Engineer: The target is a chemotaxis signal transduction protein from Gemmatimonadota: MSVLAVHAGGAEFGIPADRVREVLRPPPLTRVPAPPPGILGVAQVRGTVLAVMDLGARLGMAPVASDGRLVVVWGRGREAVGLLVDRVVGLAEAEDGESAPPAEAEAALPAGWLAGVSAPAPGRRVALLHLERVLGEEAT

The starting design is a 67-residue minibinder: SLPRWMRKIMELFREMMALIEKARRKYGGDPRALRRVVRRIRRRYDKLYMAATRQYREDVRLGRNDD

Co-folded model of the target and the binder:
């Protein structure tokens, strides 16, 4: 199972690679006042309007500290959402045989947002996210 | 599909950008007037964004049952 590994909130997370549209430098944002948790605002990228959320803040962790990167993902209805992260590590393979129990910080995520933890190498932890939960997507 | 509040703020943004583009065509020869009109459009939509996010939070609070 292929994931895009990113750093946000002081930790490393995996986003399903088949949900990733592209990775960009963060575009100018139109800030939304008093936004829901983790939401920064909206942007237009090559004619597409997308909501932008700070992944660290969305997860209840530290927001992006500097420039960062925007990971554009597909919602189920082909809507686009931008996830602002500190940096992109790259593609990785997540396997069930490499699962690890969640650490305290990962266990503090909202219920159902953590799909599991991959430990692909000694000292490396990749927390796998249920993207639909993080985006707040509704079932039909 | 994405949450209703998220779709609403994107819809408002599309509307705002369409109005700004129309203003650019109308006031392109008068930069001071253009800035004044664009500022008014942005201020109006800031209020609409705030209303949309406030209404969504109130609906969630009163509903209590998030899926």
């Amino acid at each position: 199972m292929s994931v895009l590994a990113v750093h946000a909130g002081g930790a490393e997370f995996g986003i399903p690679a088949d949900r990733v549209r592209e990775v960009l430098r963060p575009p100018p944002l139109t800030r939304v006042p008093a936004p829901p948790p983790g939401i920064l605002g909206v942007a237009q990228v090559r004619g597409t309007v997308l909501a932008v959320m700070d992944l660290g803040a969305r997860l209840g962790m530290a927001p992006v500290a500097s420039d960062g990167r925007l990971v554009v993902v597909w919602g189920r209805g082909r809507e686009a959402v931008g996830l602002l992260v500190d940096r992109v590590v790259g593609l990785a393979e997540a396997e069930d045989g490499e699962s690890a129990p969640p650490a305290e910080a990962e266990a503090a995520l909202p219920a159902g947002w953590l799909a599991g933890v991959s430990a692909p190498a000694p000292g490396r932890r990749v927390a796998l996210l249920h993207l639909e939960r993080v985006l707040g997507e509704e079932a039909t | 599909s994405l949450p209703r509040w998220m779709r609403k703020i994107m819809e408002l943004f599309r509307e705002m950008m369409a109005l700004i583009e129309k203003a650019r065509r109308k006031y392109g020869g008068d930069p001071r007037a253009l800035r004044r009109v664009v500022r008014r459009i942005r201020r109006r939509y800031d209020k609409l964004y705030m209303a949309a996010t406030r209404q969504y939070r109130e609906d969630v609070r009163l509903g209590r049952n998030d899926d």

Where does it sit?

Analyst: Its first helix lies across a hydrophobic target patch including Ile39, Val42, Val49 and Ala51, while its second meets the target's loop from Thr30 to Pro36. All structures and outcomes here are computed predictions, plausible but unverified by measurement.

Engineer: In the binder's first helix, Phe13 rests on target Thr30, Val42, Ala43 and Val49. In its second, Arg57 hydrogen-bonds to the target backbone at Ala34 and Pro35. Is Phe13Ile + Arg57Pro an upgrade?

Analyst: No, a large predicted downgrade. No reliable pose emerges, but isoleucine may cover less of the patch, and proline may disrupt the helix.

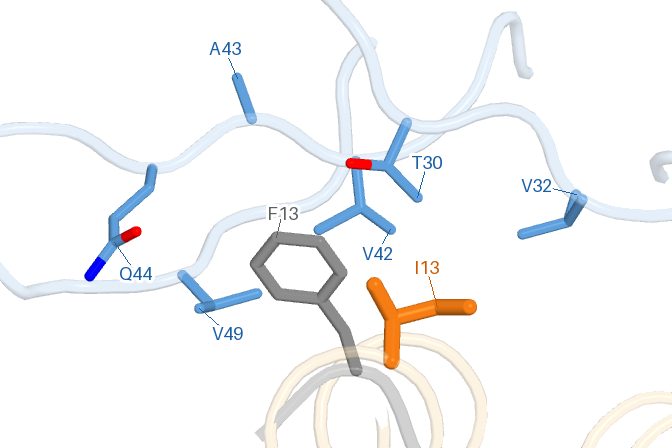
Phe13Ile, with the old side chain gray, the new one orange, and target residues including Thr30, Val42 and Val49 blue. The close-ups each come from a single predicted structure, whose polar contacts are dashed; the text counts only contacts that most of the models share.

Engineer: Also in the first helix, Met10 touches target Val49, Leu50 and Ala51, while Leu19 has no steady partner. Does Met10Arg + Leu19Asp help or hurt?

Analyst: It is predicted to hurt. Arg10 keeps Val49 and forms a salt bridge with target Glu79, perhaps too little to repay the lost packing. Asp19 stays off the target but could weaken the helix.

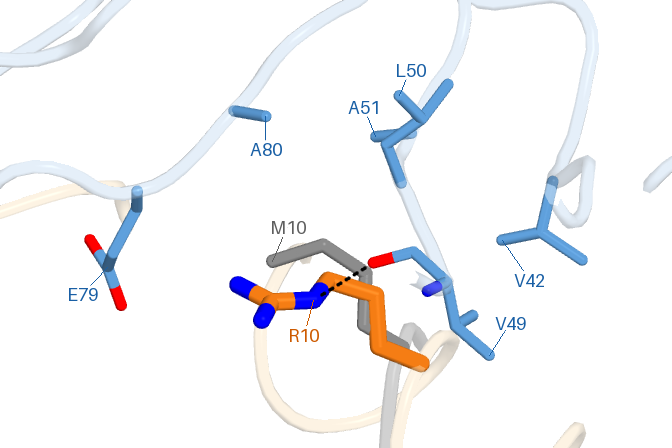
Met10Arg beside target Val49, Leu50, Ala51 and Glu79.

Engineer: Leu2, opening that helix, contacts target Glu79, Val81, Leu135 and Glu137, and its backbone hydrogen-bonds to Glu79, which binder Arg7 grazes. Where does Leu2Phe + Arg7Ala land relative to the start?

Analyst: Far below it in the predictions, with no dependable placement. The ring may crowd leucine's niche, though losing arginine could also matter.

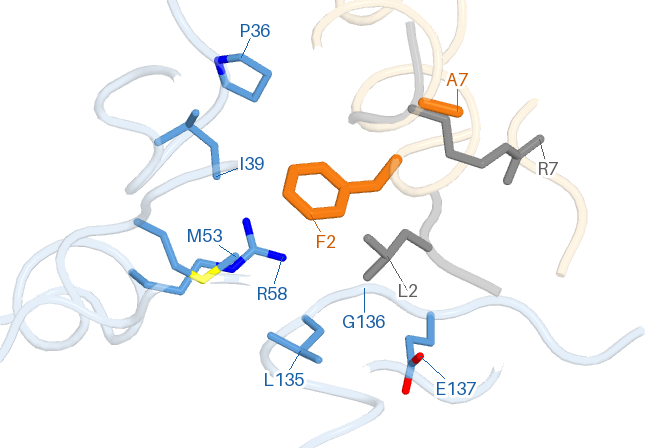
Leu2Phe + Arg7Ala laid onto the earlier pose, near target Ile39, Leu135 and Glu137.

Engineer: Second-helix Thr53 touches target Pro36 and hydrogen-bonds to the backbone of Pro33 and Ala34, while Phe13 covers the valine patch. Say we engineer in Phe13Tyr + Thr53Ser. Gain, loss, or no real change in binding?

Analyst: A predicted gain, making this the current lead. Tyr13 retains target Thr30, Val42 and Val49. Ser53 keeps both hydrogen bonds and shifts its packing to Ala34, and binder Tyr56 reaches target Pro37. The smaller serine may let the helix settle closer, but either substitution could be responsible.

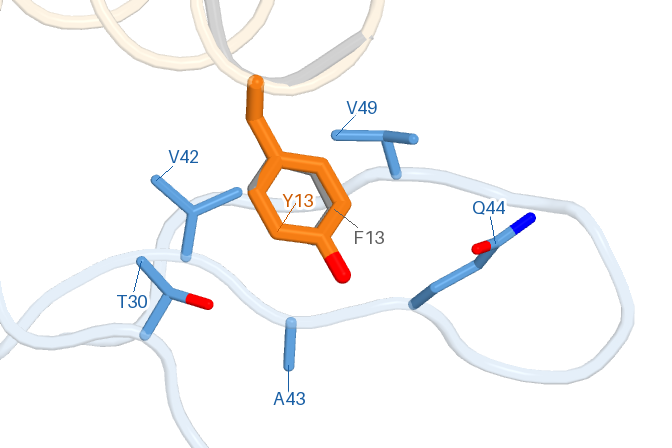
Phe13Tyr against target Thr30, Val42 and Val49.

Engineer: In the first helix, Trp5 leans on target Pro36 and Ile39, and Met6 on Ala51. Does the Trp5Phe + Met6Tyr variant lose affinity?

Analyst: No, it gains a great deal of predicted affinity and becomes the current lead. Phe5 keeps Pro36, while Tyr6 spans target Ile39, Ala51 and Val81 and hydrogen-bonds to Leu135's backbone. Binder Leu2 trades packing on target Glu79 and Val81 for Pro36 and Gly136, and binder Ser1 loses its backbone bond to target Glu138. Together, the substitutions seem to reseat the helix tip.

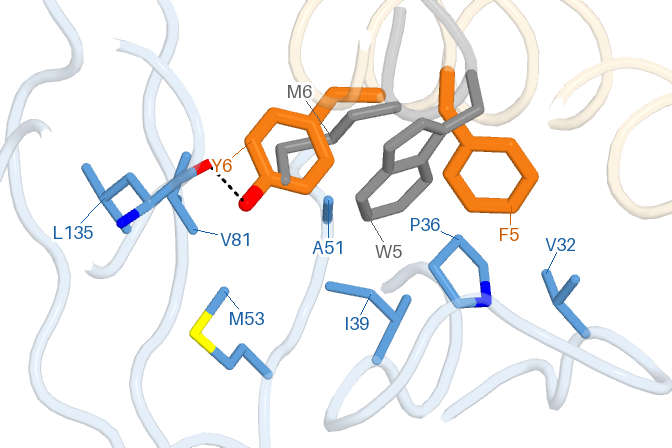
Trp5Phe + Met6Tyr among target Pro36, Ile39, Ala51, Val81 and Leu135.

Engineer: At that tip, Pro3 meets target Gly136 and Glu137. Second-helix Met50 meets target Pro33 and Ala34. Is Pro3Ser + Met50Asp an upgrade?

Analyst: No, more of a sidegrade as modelled, so it is not kept. Ser3 only brushes the target, and Asp50 retains Pro33. A little neighboring packing also goes, suggesting these contacts are peripheral.

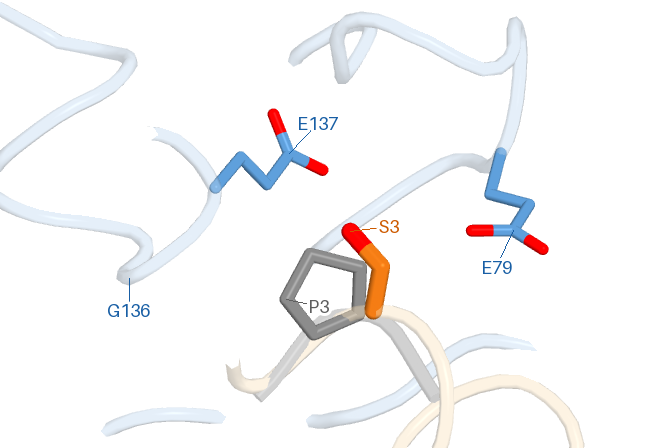
Pro3Ser near target Glu79, Gly136 and Glu137.

Engineer: Leu2 now nestles against target Pro36, Ile39 and Gly136, and first-helix Arg14 against target Val49. Does Leu2Tyr + Arg14Trp help or hurt?

Analyst: It hurts badly in the predictions, leaving no trustworthy pose. A ring at position 2 may again fit poorly, although the bulky tryptophan could also interfere.

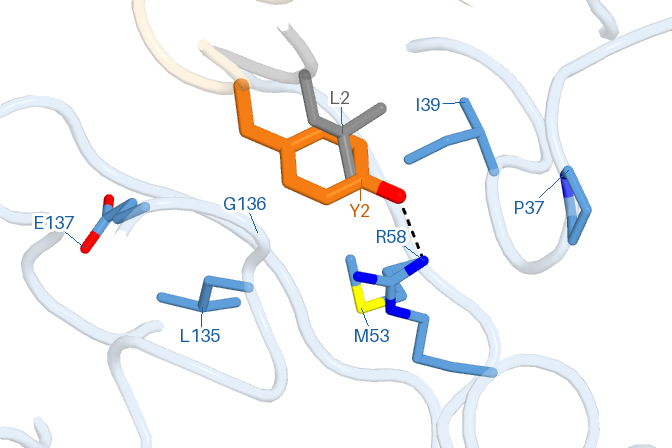
Leu2Tyr near target Ile39, Leu135 and Gly136.

Engineer: First-helix Ile9 sits on target Val32 and Val42, and Arg57 bonds to the target backbone at Ala34. Where does Ile9Gln + Arg57Lys land relative to the current lead?

Analyst: Far below it, as computed, with no settled binding mode. Glutamine probably suits two valines poorly, and lysine may not reproduce arginine's hydrogen bonding.

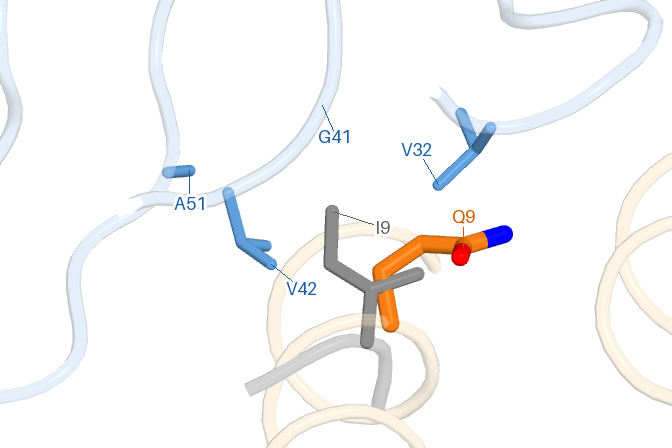
Ile9Gln beside target Val32 and Val42.

Engineer: Leu2 still occupies its niche, and Met16, farther along the helix, skims target Thr30. With Leu2Ser + Met16His, is it gain, loss, or no real change?

Analyst: A large predicted loss. Ser2 hydrogen-bonds to target Gly136's backbone but gives up Pro36 and Ile39, and His16 makes no lasting contact. One hydrogen bond probably cannot replace leucine's hydrophobic packing.

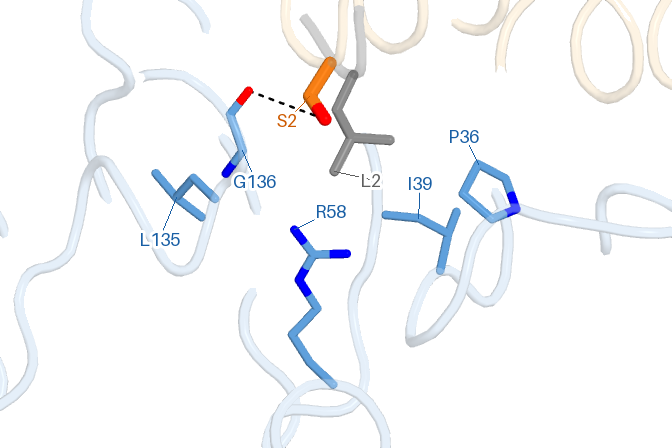
Leu2Ser with target Pro36, Ile39 and Gly136.

Engineer: Tyr6 covers target Ile39, Ala51 and Val81 and bonds to Leu135. Met10 now touches target Val49, Leu50 and Glu79. Does Tyr6Met + Met10Asn lose affinity?

Analyst: No, it gains predicted affinity and becomes the current lead. The restored Met6 keeps all three packing partners without the hydrogen bond, so tyrosine is dispensable here. Asn10 holds Val49 and Leu50 and hydrogen-bonds to target Ala51's backbone. A short amide satisfying that backbone is a plausible reason, though its effect is not isolated.

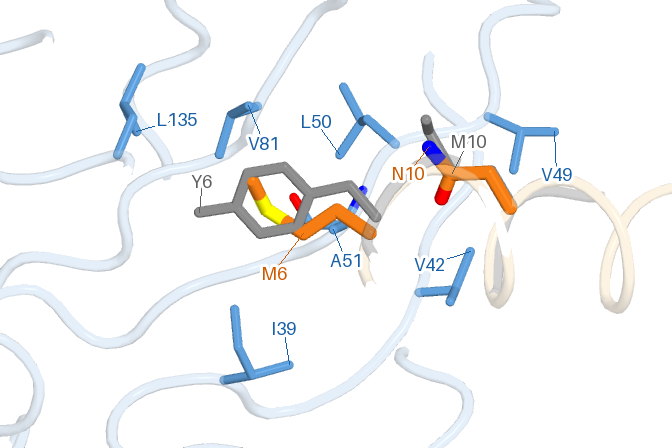
Tyr6Met + Met10Asn among target Ile39, Val49, Leu50, Ala51 and Val81.

Engineer: Arg7 lies against target Glu79, while Asp66, in the binder's tail, has no regular contact. Is Arg7Lys + Asp66Glu an upgrade?

Analyst: No, a predicted sidegrade, and the current lead stays. Both charges are preserved and neither new residue steadily engages the target, so the Glu79 contact seems to matter little.

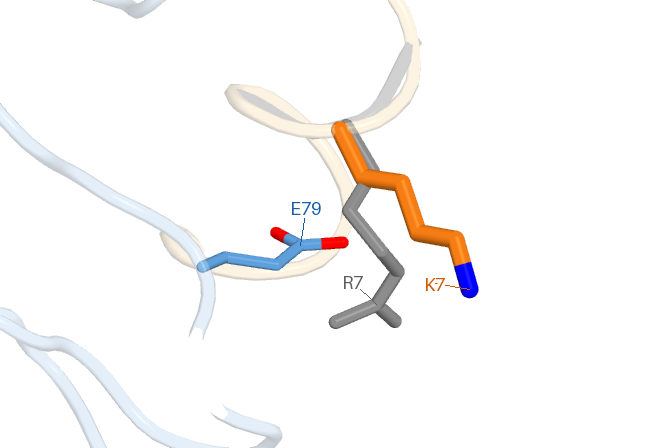
Arg7Lys near target Glu79.

Engineer: Pro3 rests on target Gly136 and Glu137, and Ser53 bonds to the target backbone at Pro33 and Ala34. Does Pro3Asn + Ser53Phe help or hurt?

Analyst: It is expected to hurt severely, and no convincing complex forms. Phenylalanine lacks serine's hydroxyl and is probably too large so close to the loop.

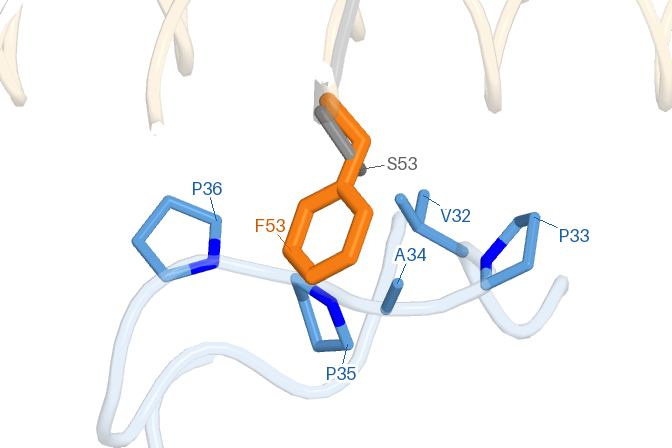
Ser53Phe laid onto the earlier pose, beside target Pro33, Ala34 and Pro36.

Engineer: Ile9 contacts target Val32 and Val42, and Tyr13 covers target Thr30, Val42 and Val49. Where does Ile9Thr + Tyr13Gln land?

Analyst: Below the current lead, by prediction. Gln13 keeps those partners and adds a hydrogen bond to Thr30, but Thr9 hardly reaches its valines, and binder Tyr49 loses Thr30. Thinner hydrophobic coverage likely outweighs the new bond.

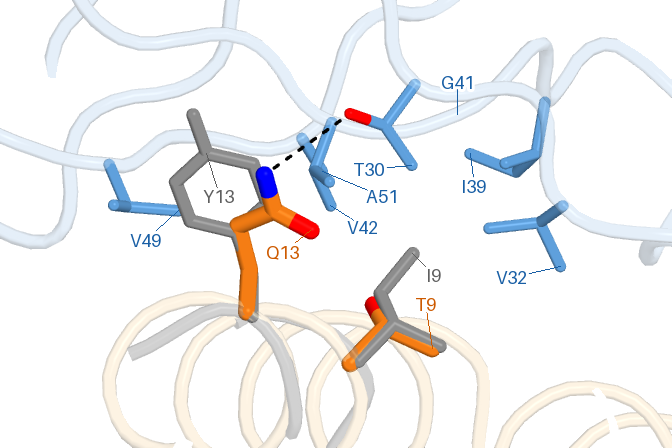
Ile9Thr + Tyr13Gln against target Thr30, Val32, Val42 and Val49.

Engineer: Asn10 engages target Val49, Leu50 and Ala51, and second-helix Tyr56 now touches target Pro36. Say we introduce Asn10Gly + Tyr56Thr. Gain, loss, or no real change?

Analyst: A modelled loss. Thr56 still reaches Pro36 and binder Phe5 picks up target Ile39, but Gly10 loses the hydrogen bond and only grazes target Val42 and Val49. Glycine probably leaves a gap and loosens the helix.

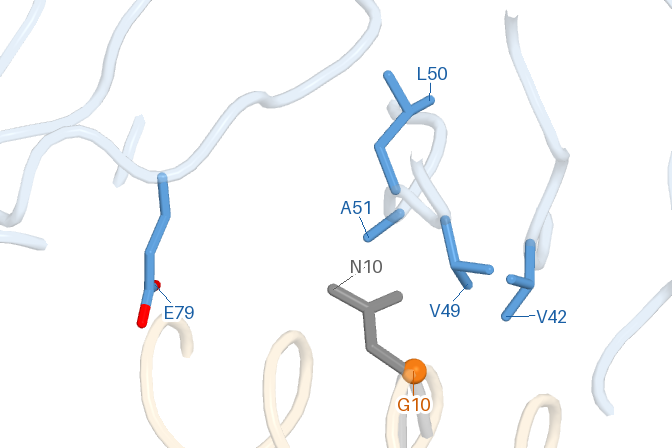
Asn10Gly beside target Val49, Leu50 and Ala51.

Engineer: Back to Ile9 and Tyr13, which share target Val42. Does the Ile9Tyr + Tyr13Gln variant lose affinity?

Analyst: Yes, much predicted affinity is lost, and its placement is uncertain. Gln13 does less harm alongside Thr9, which points to Tyr9, probably too bulky for the space over the valines.

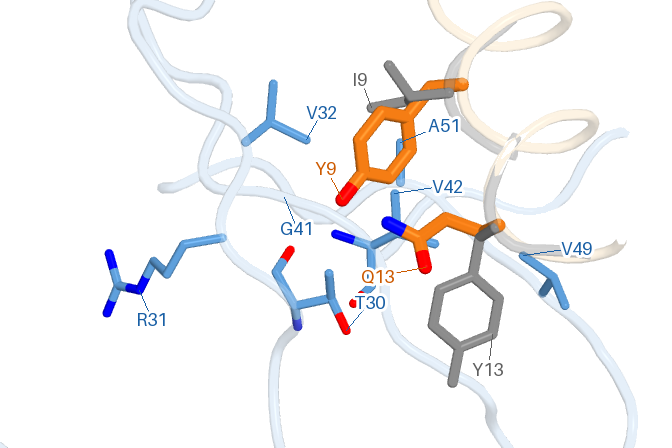
Ile9Tyr + Tyr13Gln laid onto the earlier pose, near target Thr30, Val32, Val42 and Val49.

Engineer: Met6 fits among target Ile39, Ala51 and Val81, with Tyr13 still over target Thr30, Val42 and Val49. Is Met6Trp + Tyr13Val an upgrade?

Analyst: No, a steep computed downgrade, without a credible pose. Position 6 accepts tyrosine, but tryptophan may exceed the available room, while valine may leave position 13 underfilled.

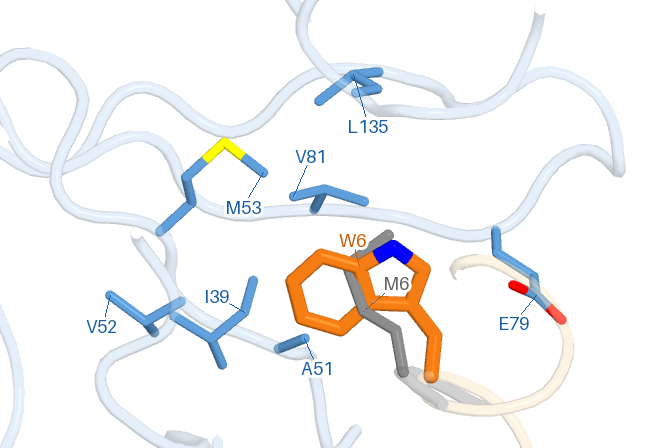
Met6Trp among target Ile39, Ala51 and Val81.

Engineer: Pro3 meets target Gly136 and Glu137, and Arg14 lies on target Val49. Does Pro3Asn + Arg14Leu help or hurt?

Analyst: It hurts, according to the predictions. Asn3 keeps only Glu137, while Leu14 retains Val49. The contacts do not explain this well, since the Ser3 variant sheds more packing without evident cost.

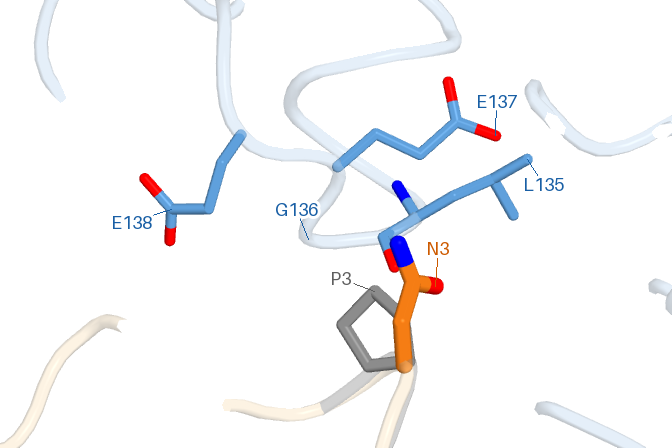
Pro3Asn beside target Gly136 and Glu137.

Engineer: Which design comes out best overall?

Analyst: The one carrying Trp5Phe + Met10Asn + Phe13Tyr + Thr53Ser, predicted to be far better than the start, with a confidently modelled interface: SLPRFMRKINELYREMMALIEKARRKYGGDPRALRRVVRRIRRRYDKLYMAASRQYREDVRLGRNDD

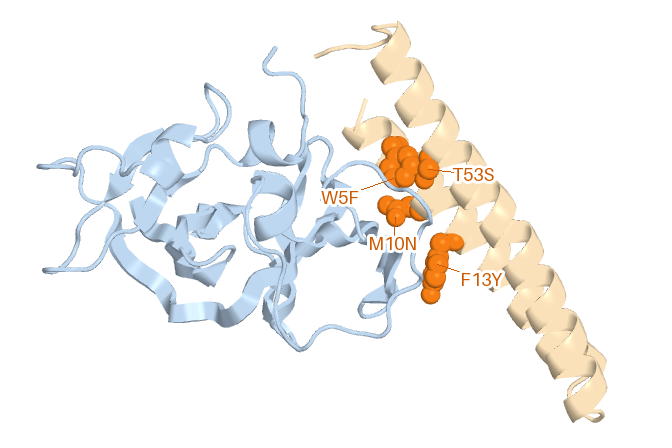
The final complex, with the target pale blue, the binder pale orange, and side chains differing from the start as orange spheres.

Engineer: What does this target want from a binder?

Analyst: The predictions favor a first helix with closely fitted nonpolar side chains: Leu2 and Phe5 at target Pro36, methionine or tyrosine at position 6 among target Ile39, Ala51 and Val81, Ile9 on target Val32 and Val42, and an aromatic ring at 13 over target Thr30, Val42 and Val49. They favor polar groups where target backbone is within reach: Asn10 to Ala51, a small hydroxyl at 53 to Pro33 and Ala34, and Arg57 to Ala34 and Pro35.

Because the substitutions come in pairs, these preferences are inferences. The predictions argue against rings at binder positions 2, 9 and 53, tryptophan at 6, arginine or glycine at 10, and proline at 57. They also discourage trading hydrophobic packing at 2, 9 or 13 for polar side chains such as serine or glutamine, even when a new hydrogen bond forms.